# Side-chain swaps in a minibinder against a YgiT-type zinc finger protein

Target, a bacterial YgiT-type zinc finger protein (possibly one domain of it): MTDPQEILVEKQVTYTLHVNEQVFVIQNVPARINEETGEQFFSPATVERLQQIILTEQEPDHFTEVPVYNYAA

Starting binder, 94 residues: GFIKLKQARLTIRDDESGDEQSALVTAYENSDGTFLYSLDYLDENGDVIASELFISKKKRSLREVIKKFAAFLGLTVVVESNGNDDEFTVEIIN

Predicted structure:
């Protein structure tokens, strides 16, 4: 038996992304995290689900308020 | 927003079965300074049939990225590139 080359911890993460002036916040995304490097790995099934949410513009669970500031103020 | 930094085509060969799988490995930089690396598996028509991702704070060469995906999958690989590092052959060693 060989040890895994990576020490991975399964966690749920919140993913925030900007697409075409929209902000998507996707909570509870399953990830495998290498605690040594902090790198987050996402399986094909997870990637497919994320793409489905973004591309189909699935009805959100809720909306949240985000403060916006003008640098020049 | 992600900016594509570089991309290469992979030919992945399993030394036990002899099967070959085409893929693309791509490096993106996010506006927050982090990097996203994707591995997109291709069918015979060049269409993406499945993808894997990892996100990192470290800028990595495509060779390193390929080896990182292999490590996450628990695979031992031999990675060879062409002279321009835009094509790699990846042999899975069983």
């Amino acid at each position: 038996m060989t040890d895994p080359q990576e020490i991975l911890v399964e966690k749920q993460v919140t993913y925030t992304l900007h697409v075409n002036e929209q902000v998507f916040v996707i909570q509870n995304v399953p990830a495998r995290i290498n605690e040594e490097t902090g790198e987050q790995f996402f399986s094909p099934a997870t990637v497919e689900r994320l793409q489905q949410i973004i591309l189909t513009e699935q009805e959100p669970d809720h909306f949240t308020e985000v403060p916006v500031y003008n640098y020049a103020a | 927003g992600f900016i594509k930094l570089k991309q290469a085509r992979l030919t992945i060969r399993d030394d036990e079965s002899g099967d070959e799988q085409s893929a693309l490995v791509t490096a993106y930089e996010n506006s927050d300074g982090t990097f996203l690396y994707s591995l997109d598996y291709l069918d015979e028509n060049g269409d993406v049939i499945a993808s894997e991702l990892f996100i990192s704070k470290k800028k990595r060469s495509l060779r390193e990225v390929i080896k990182k995906f292999a490590a996450f999958l628990g695979l031992t690989v031999v990675v060879e590139s062409n002279g321009n590092d835009d094509e790699f052959t990846v042999e899975i060693i069983n």

The site centred on the target strand running from Glu39 to Phe42. The binder's fourth strand paired with it, with backbone hydrogen bonds from Leu53 to target Phe42 and from Ile55 to target Gln40. Those two binder side chains lay against a hydrophobic patch formed by the target's Tyr15, Phe42 and Val47, while binder Phe54, Phe69 and Phe72 gathered around target Phe41. Binder Ser56, Arg60 and Lys68 met the acidic target residue Glu39, and Lys68 also reached target Glu6.

All structures and binding effects here came from computation, with nothing measured. Each step was made on the current lead, the best design up to that point, and compared with it.

## Step 1: I55V/F72Y

I55V/F72Y was predicted to be harmless, but no improvement. Binder Val55 kept the backbone hydrogen bond to target Gln40 but, one carbon shorter, lost the packing against Tyr15 and Phe42. In the binder's helix, Tyr72 still lay against target Leu8 and Phe41 and added Glu6. Either both changes were minor or they offset each other. The starting design remained the lead.

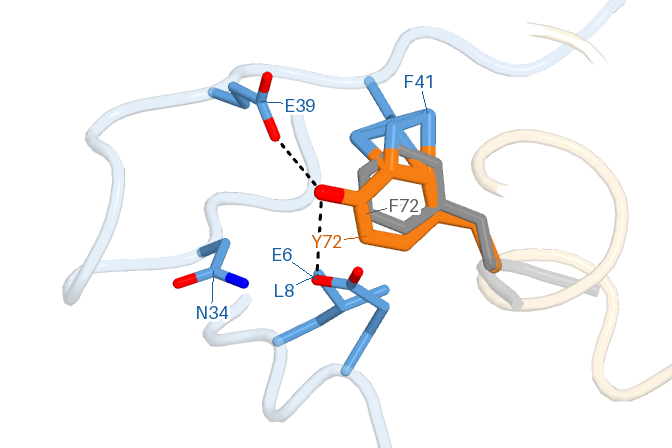
F72Y near target Glu6, Leu8 and Phe41, with the old side chain gray, the new one orange and target residues blue. Here and below, any dashes link polar atoms that lie close in one sampled model; the text goes by what most predictions agree on, which may be fewer bonds.

## Step 2: R60A/L75S

The predicted effect of R60A/L75S was strongly negative, and both swaps were dropped. The variant could not be placed reliably on the target. Binder Arg60 had formed a salt bridge with target Glu39, which alanine cannot do. Binder Leu75 had no stable contact with the target, though a serine there might have disturbed the binder's own packing.

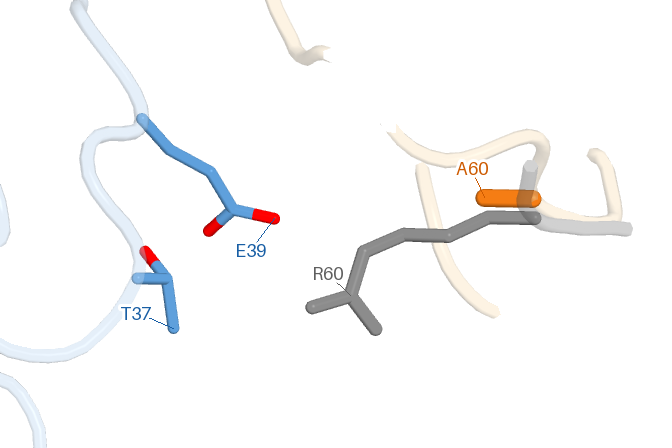
R60A beside target Thr37 and Glu39.

## Step 3: F69L

Computed binding held about level with F69L. Binder Leu69 rested on target Phe41 as the phenylalanine had, suggesting that this contact did not require an aromatic ring. Binder Lys68 gained contact with target Phe41, and binder Phe72 with target Phe42 and Ser43, but this brought no clear benefit and the lead was unchanged.

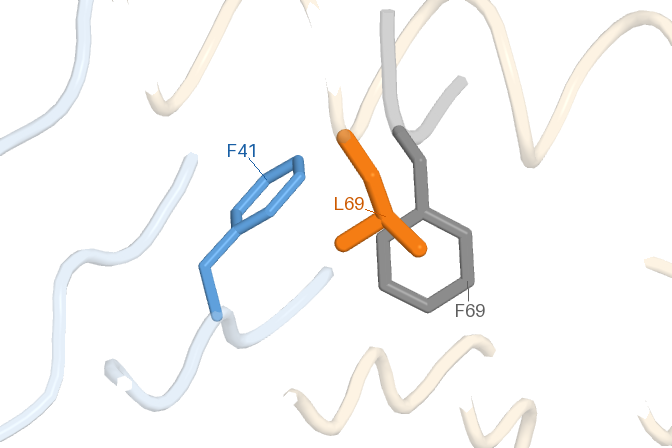
F69L next to target Phe41.

## Step 4: F2L

F2L had essentially no predicted effect and was not kept. Binder Phe2, in the first strand, had only grazed target Tyr15, and Leu2 made no lasting contact. There was apparently little to lose at this edge of the interface.

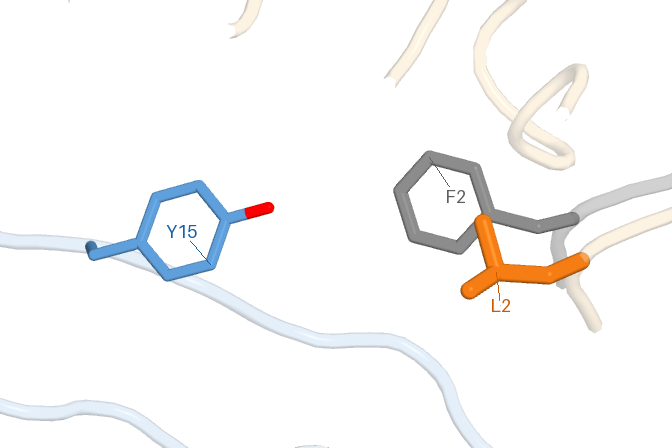
F2L and target Tyr15.

## Step 5: K68H

K68H was predicted to weaken binding severely and was discarded. No dependable binding pose emerged. From the helix, binder Lys68 had bridged the negative charges of target Glu6 and Glu39. Histidine is shorter and mostly uncharged at neutral pH, so it probably could not replace those salt bridges. As a lone swap, this tied the loss directly to position 68.

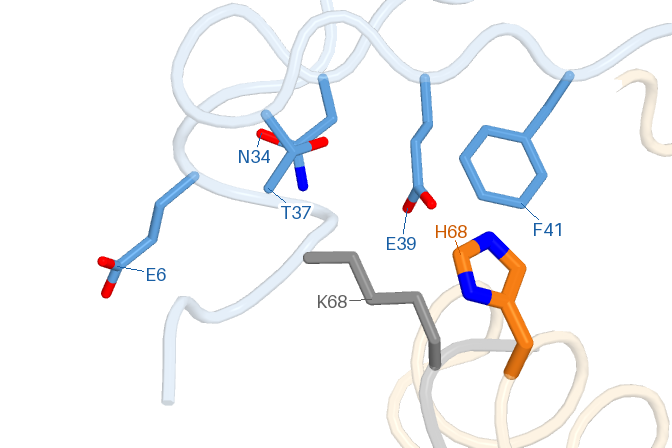
K68H among target Glu6, Asn34, Thr37, Glu39 and Phe41.

## Step 6: S56E/F72A/L75K

S56E/F72A/L75K gave a far poorer predicted binder, whose placement was uncertain. Binder Ser56 had hydrogen-bonded to target Glu39, and a glutamate there would set two negative charges side by side. Binder Ala72 lacked the ring that had covered target Leu8 and Phe41, while Lys75 put a charge in place of a hydrophobic loop residue. The damage could not be assigned to any one swap, and none was kept.

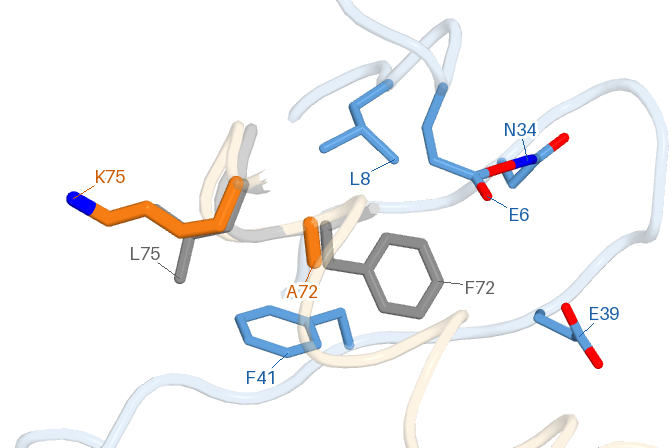
F72A and L75K, with the variant laid onto the earlier design's pose, near target Glu6, Leu8 and Phe41.

## Step 7: I55F/K68F

With I55F/K68F, computed binding went down sharply, and the lead stood. The complex was too uncertain to read contacts from. Binder Phe68 could not form the lysine's salt bridges to target Glu6 and Glu39, which might alone have been enough, given step 5. Whether a ring at binder position 55 could fit against target Tyr15 and Phe42 remained open.

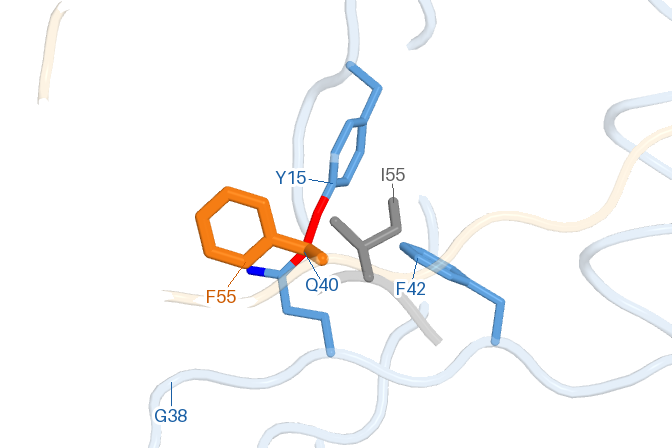
I55F facing target Tyr15, Gln40 and Phe42.

## Step 8: S51Y/S56N

S51Y/S56N was predicted to be very harmful and was set aside. Again there was no trustworthy pose. Binder Ser51 had only brushed target Ser43, Pro44 and Val47, and tyrosine may have been too large there. Asparagine at binder position 56 can still donate a hydrogen bond, but its extra length may have spoiled the fit with target Glu39.

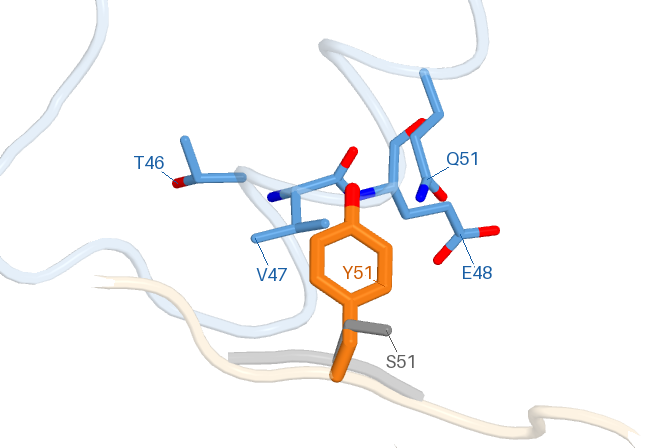
S51Y, with the variant laid onto the earlier design's pose, near target Thr46, Val47, Glu48 and Gln51.

## Step 9: G1D/F72A

G1D/F72A was predicted to strengthen binding greatly and became the current lead. Binder Asp1 made only glancing contact with target His18, as the glycine had. Binder Ala72 gave up target Leu8, stayed against Phe41 and gained a backbone hydrogen bond to Arg32. Binder Lys68 now also lay on target Phe41.

The smaller side chain may have let the helix settle differently, but the two swaps shared the credit. Since F72A had also been present in step 6, the loss there more likely came from S56E or L75K.

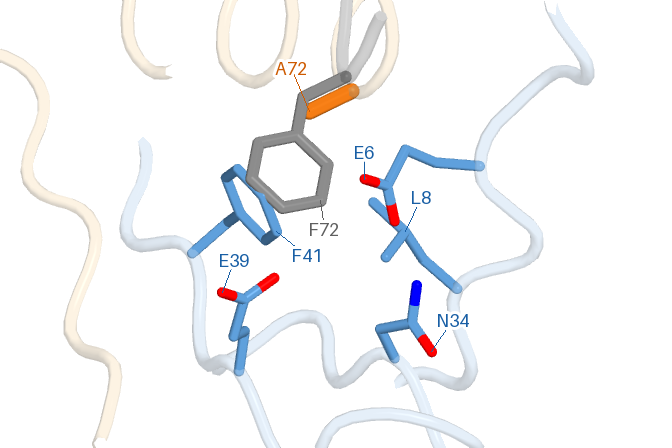
F72A near target Glu6, Leu8, Asn34, Glu39 and Phe41.

## Step 10: L36I/L53K/F69V

The predicted effect of L36I/L53K/F69V was negative, so the lead was retained. Binder Lys53 kept the backbone bond to target Phe42 and the packing on Phe42 and Val47. Binder Ile36 lost a faint contact with target Tyr15, and Val69, like Phe69 in this lead, scarcely reached target Phe41. These small shifts did not explain the decline. A charge on the hydrophobic patch may have been costly, or the other swaps may have strained the binder's fold.

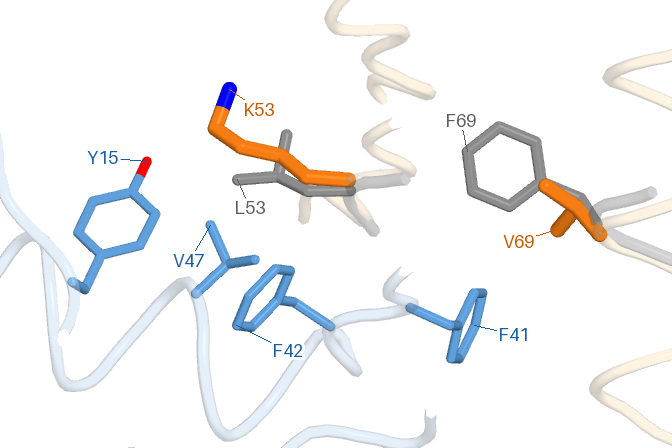
L53K and F69V with target Tyr15, Phe41, Phe42 and Val47.

## Step 11: E52Y/A72F

E52Y/A72F left computed binding about where it was and was not adopted. Binder Tyr52 added target Ser43 to the existing Pro44 contact, and binder Ala50 and Ser51 settled against target Pro44 and Val47, respectively. The restored Phe72 packed on target Leu8, Arg32 and Phe41 but lacked the backbone bond to Arg32. Binder Lys68 lost its contact with target Phe41, and binder Ala71 its contact with target Glu6. Because the ring returned without a clear penalty, alanine at 72 could not be assumed to explain step 9.

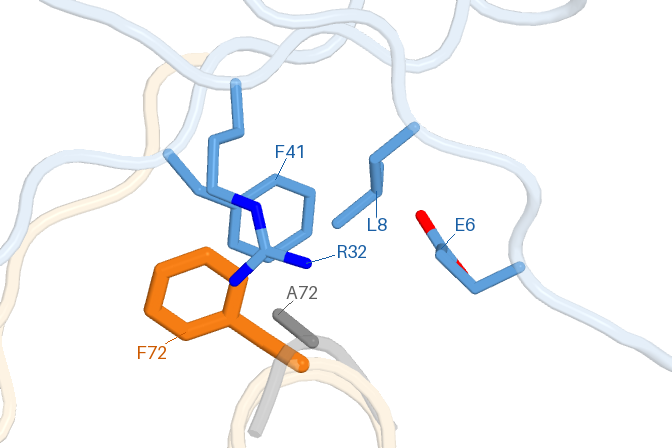
A72F against target Glu6, Leu8, Arg32 and Phe41.

## Step 12: L53I

Computed binding went up with L53I, which became the current lead. Binder Ile53 made the same backbone bond to target Phe42 and the same packing on Phe42 and Val47, so the contacts did not account for the gain. Isoleucine's branched side chain favours strand geometry and may have steadied the pairing, or it may simply have fitted the patch more snugly.

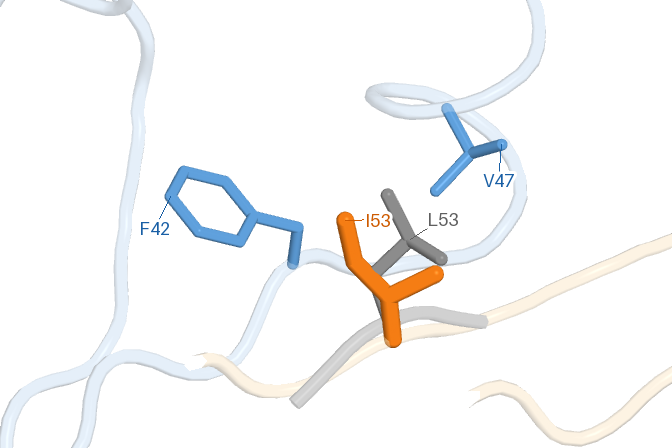
L53I against target Phe42 and Val47.

## Step 13: I53W/R60H/V77H

I53W/R60H/V77H was a better predicted binder and took over as the lead. Binder Trp53 kept the earlier contacts with target Phe42 and Val47 and extended to Tyr15, Leu50 and Gln51. Binder His60 replaced the salt bridge to target Glu39 with a hydrogen bond, so a full positive charge did not appear essential there. Binder His77, like the valine before it, had no stable target contact. The broad indole ring covering more of the hydrophobic patch was the likeliest source of the gain, although it was not tested alone.

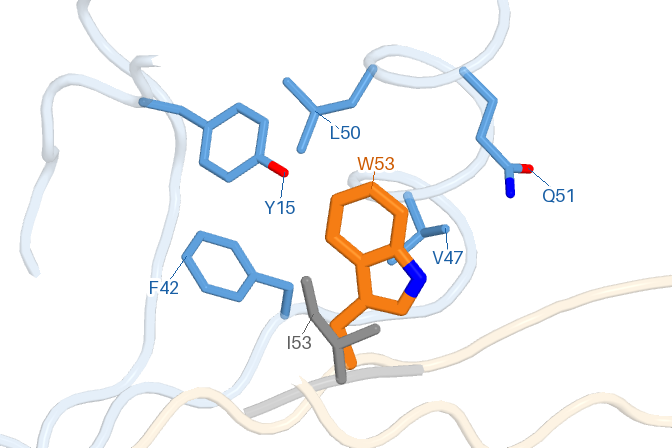
I53W amid target Tyr15, Phe42, Val47, Leu50 and Gln51.

## Step 14: A50E

A50E was predicted to be harmless, with no real gain, and the lead stayed. Binder Glu50 packed on target Pro44, which the alanine had only skimmed. This peripheral position seemed to have room for a longer, charged side chain without profiting from it.

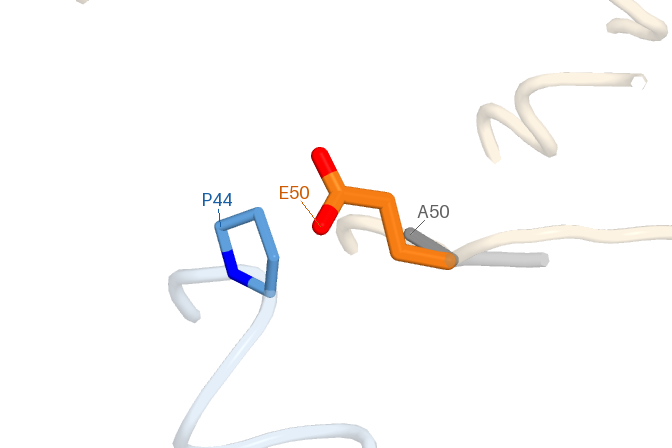
A50E beside target Pro44.

## Step 15: S56Y/K68R

S56Y/K68R was predicted to weaken binding drastically and was not carried forward. The variant had no well-defined position on the target. Both swaps altered binder partners of target Glu39. Tyr56 put a large ring where a small hydroxyl group had fitted, and Arg68 kept the positive charge but changed its reach and shape. Arginine was therefore not shown to be at fault by itself.

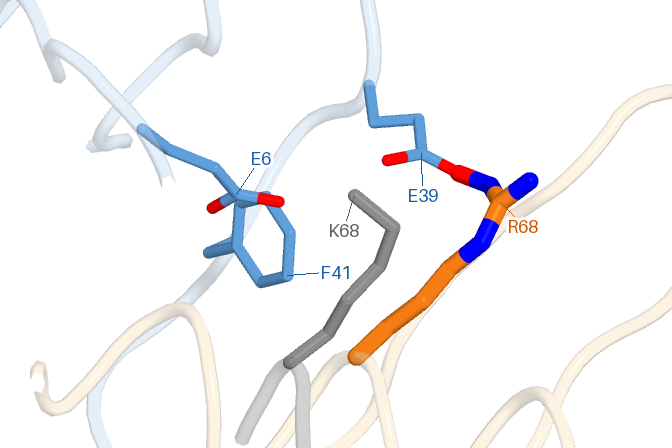
K68R with target Glu6, Glu39 and Phe41.

## Step 16: L36A/S56T

Computed binding fell steeply with L36A/S56T, and the lead was unchanged. No reliable pose was found. Threonine keeps the hydroxyl that binder Ser56 offered to target Glu39, but its added methyl group may have crowded the site. Binder Leu36 had hardly touched target Tyr15, though trimming it to alanine might have left a cavity in the binder.

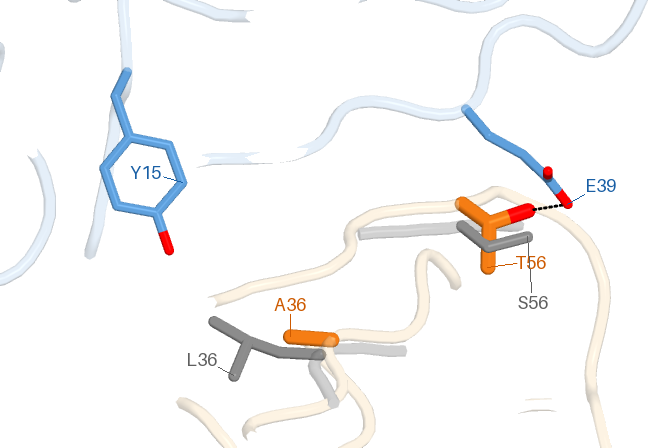
S56T and L36A with target Tyr15 and Glu39.

## The final design

The best design was the lead from step 13: DFIKLKQARLTIRDDESGDEQSALVTAYENSDGTFLYSLDYLDENGDVIASEWFISKKKHSLREVIKKFAAALGLTHVVESNGNDDEFTVEIIN

It differed from the start by G1D/L53W/R60H/F72A/V77H and was a far better predicted binder, with a confidently modelled interface. In this model, binder Asp1 also formed a backbone hydrogen bond with target His18.

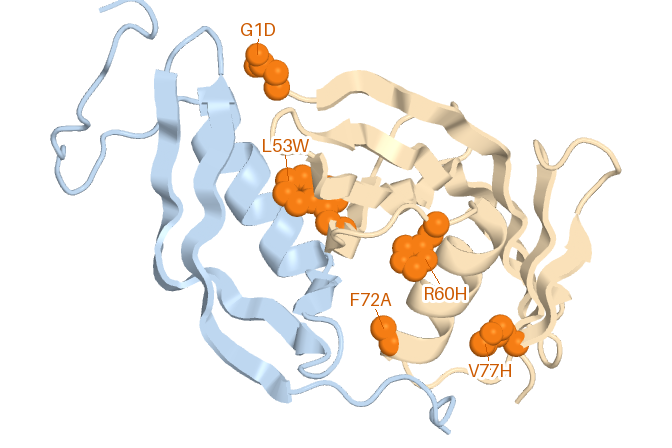
The final complex, with the target pale blue, the binder pale orange and side chains that differ from the start shown as orange spheres.

## What this target wants from a binder

The predictions favoured a binder strand paired with target Gln40 and Phe42 through the backbones of positions 55 and 53. Binder position 53 did best with a hydrophobic side chain: isoleucine improved on leucine, and the best design used tryptophan to span the patch from target Tyr15 to Leu50. Binder Ile55 added to that cover, and Phe54 lay against target Glu39 and Phe41.

At the target's acidic Glu6 and Glu39, the predictions favoured binder Lys68, Ser56 and a hydrogen-bond donor at 60, either arginine or histidine. Lys68 had the most direct evidence. Every variant that replaced Ser56 also fared very badly, though each carried another swap.

Binder positions 2, 50, 52, 69 and 72 tolerated some variation, and the largest predicted gain came with Asp1 and Ala72 together. The changes to avoid were replacing Lys68, enlarging Ser56 and, less certainly, removing the donor at 60, placing a charge at 53, or giving up the hydrophobic bulk of Leu36 and Leu75.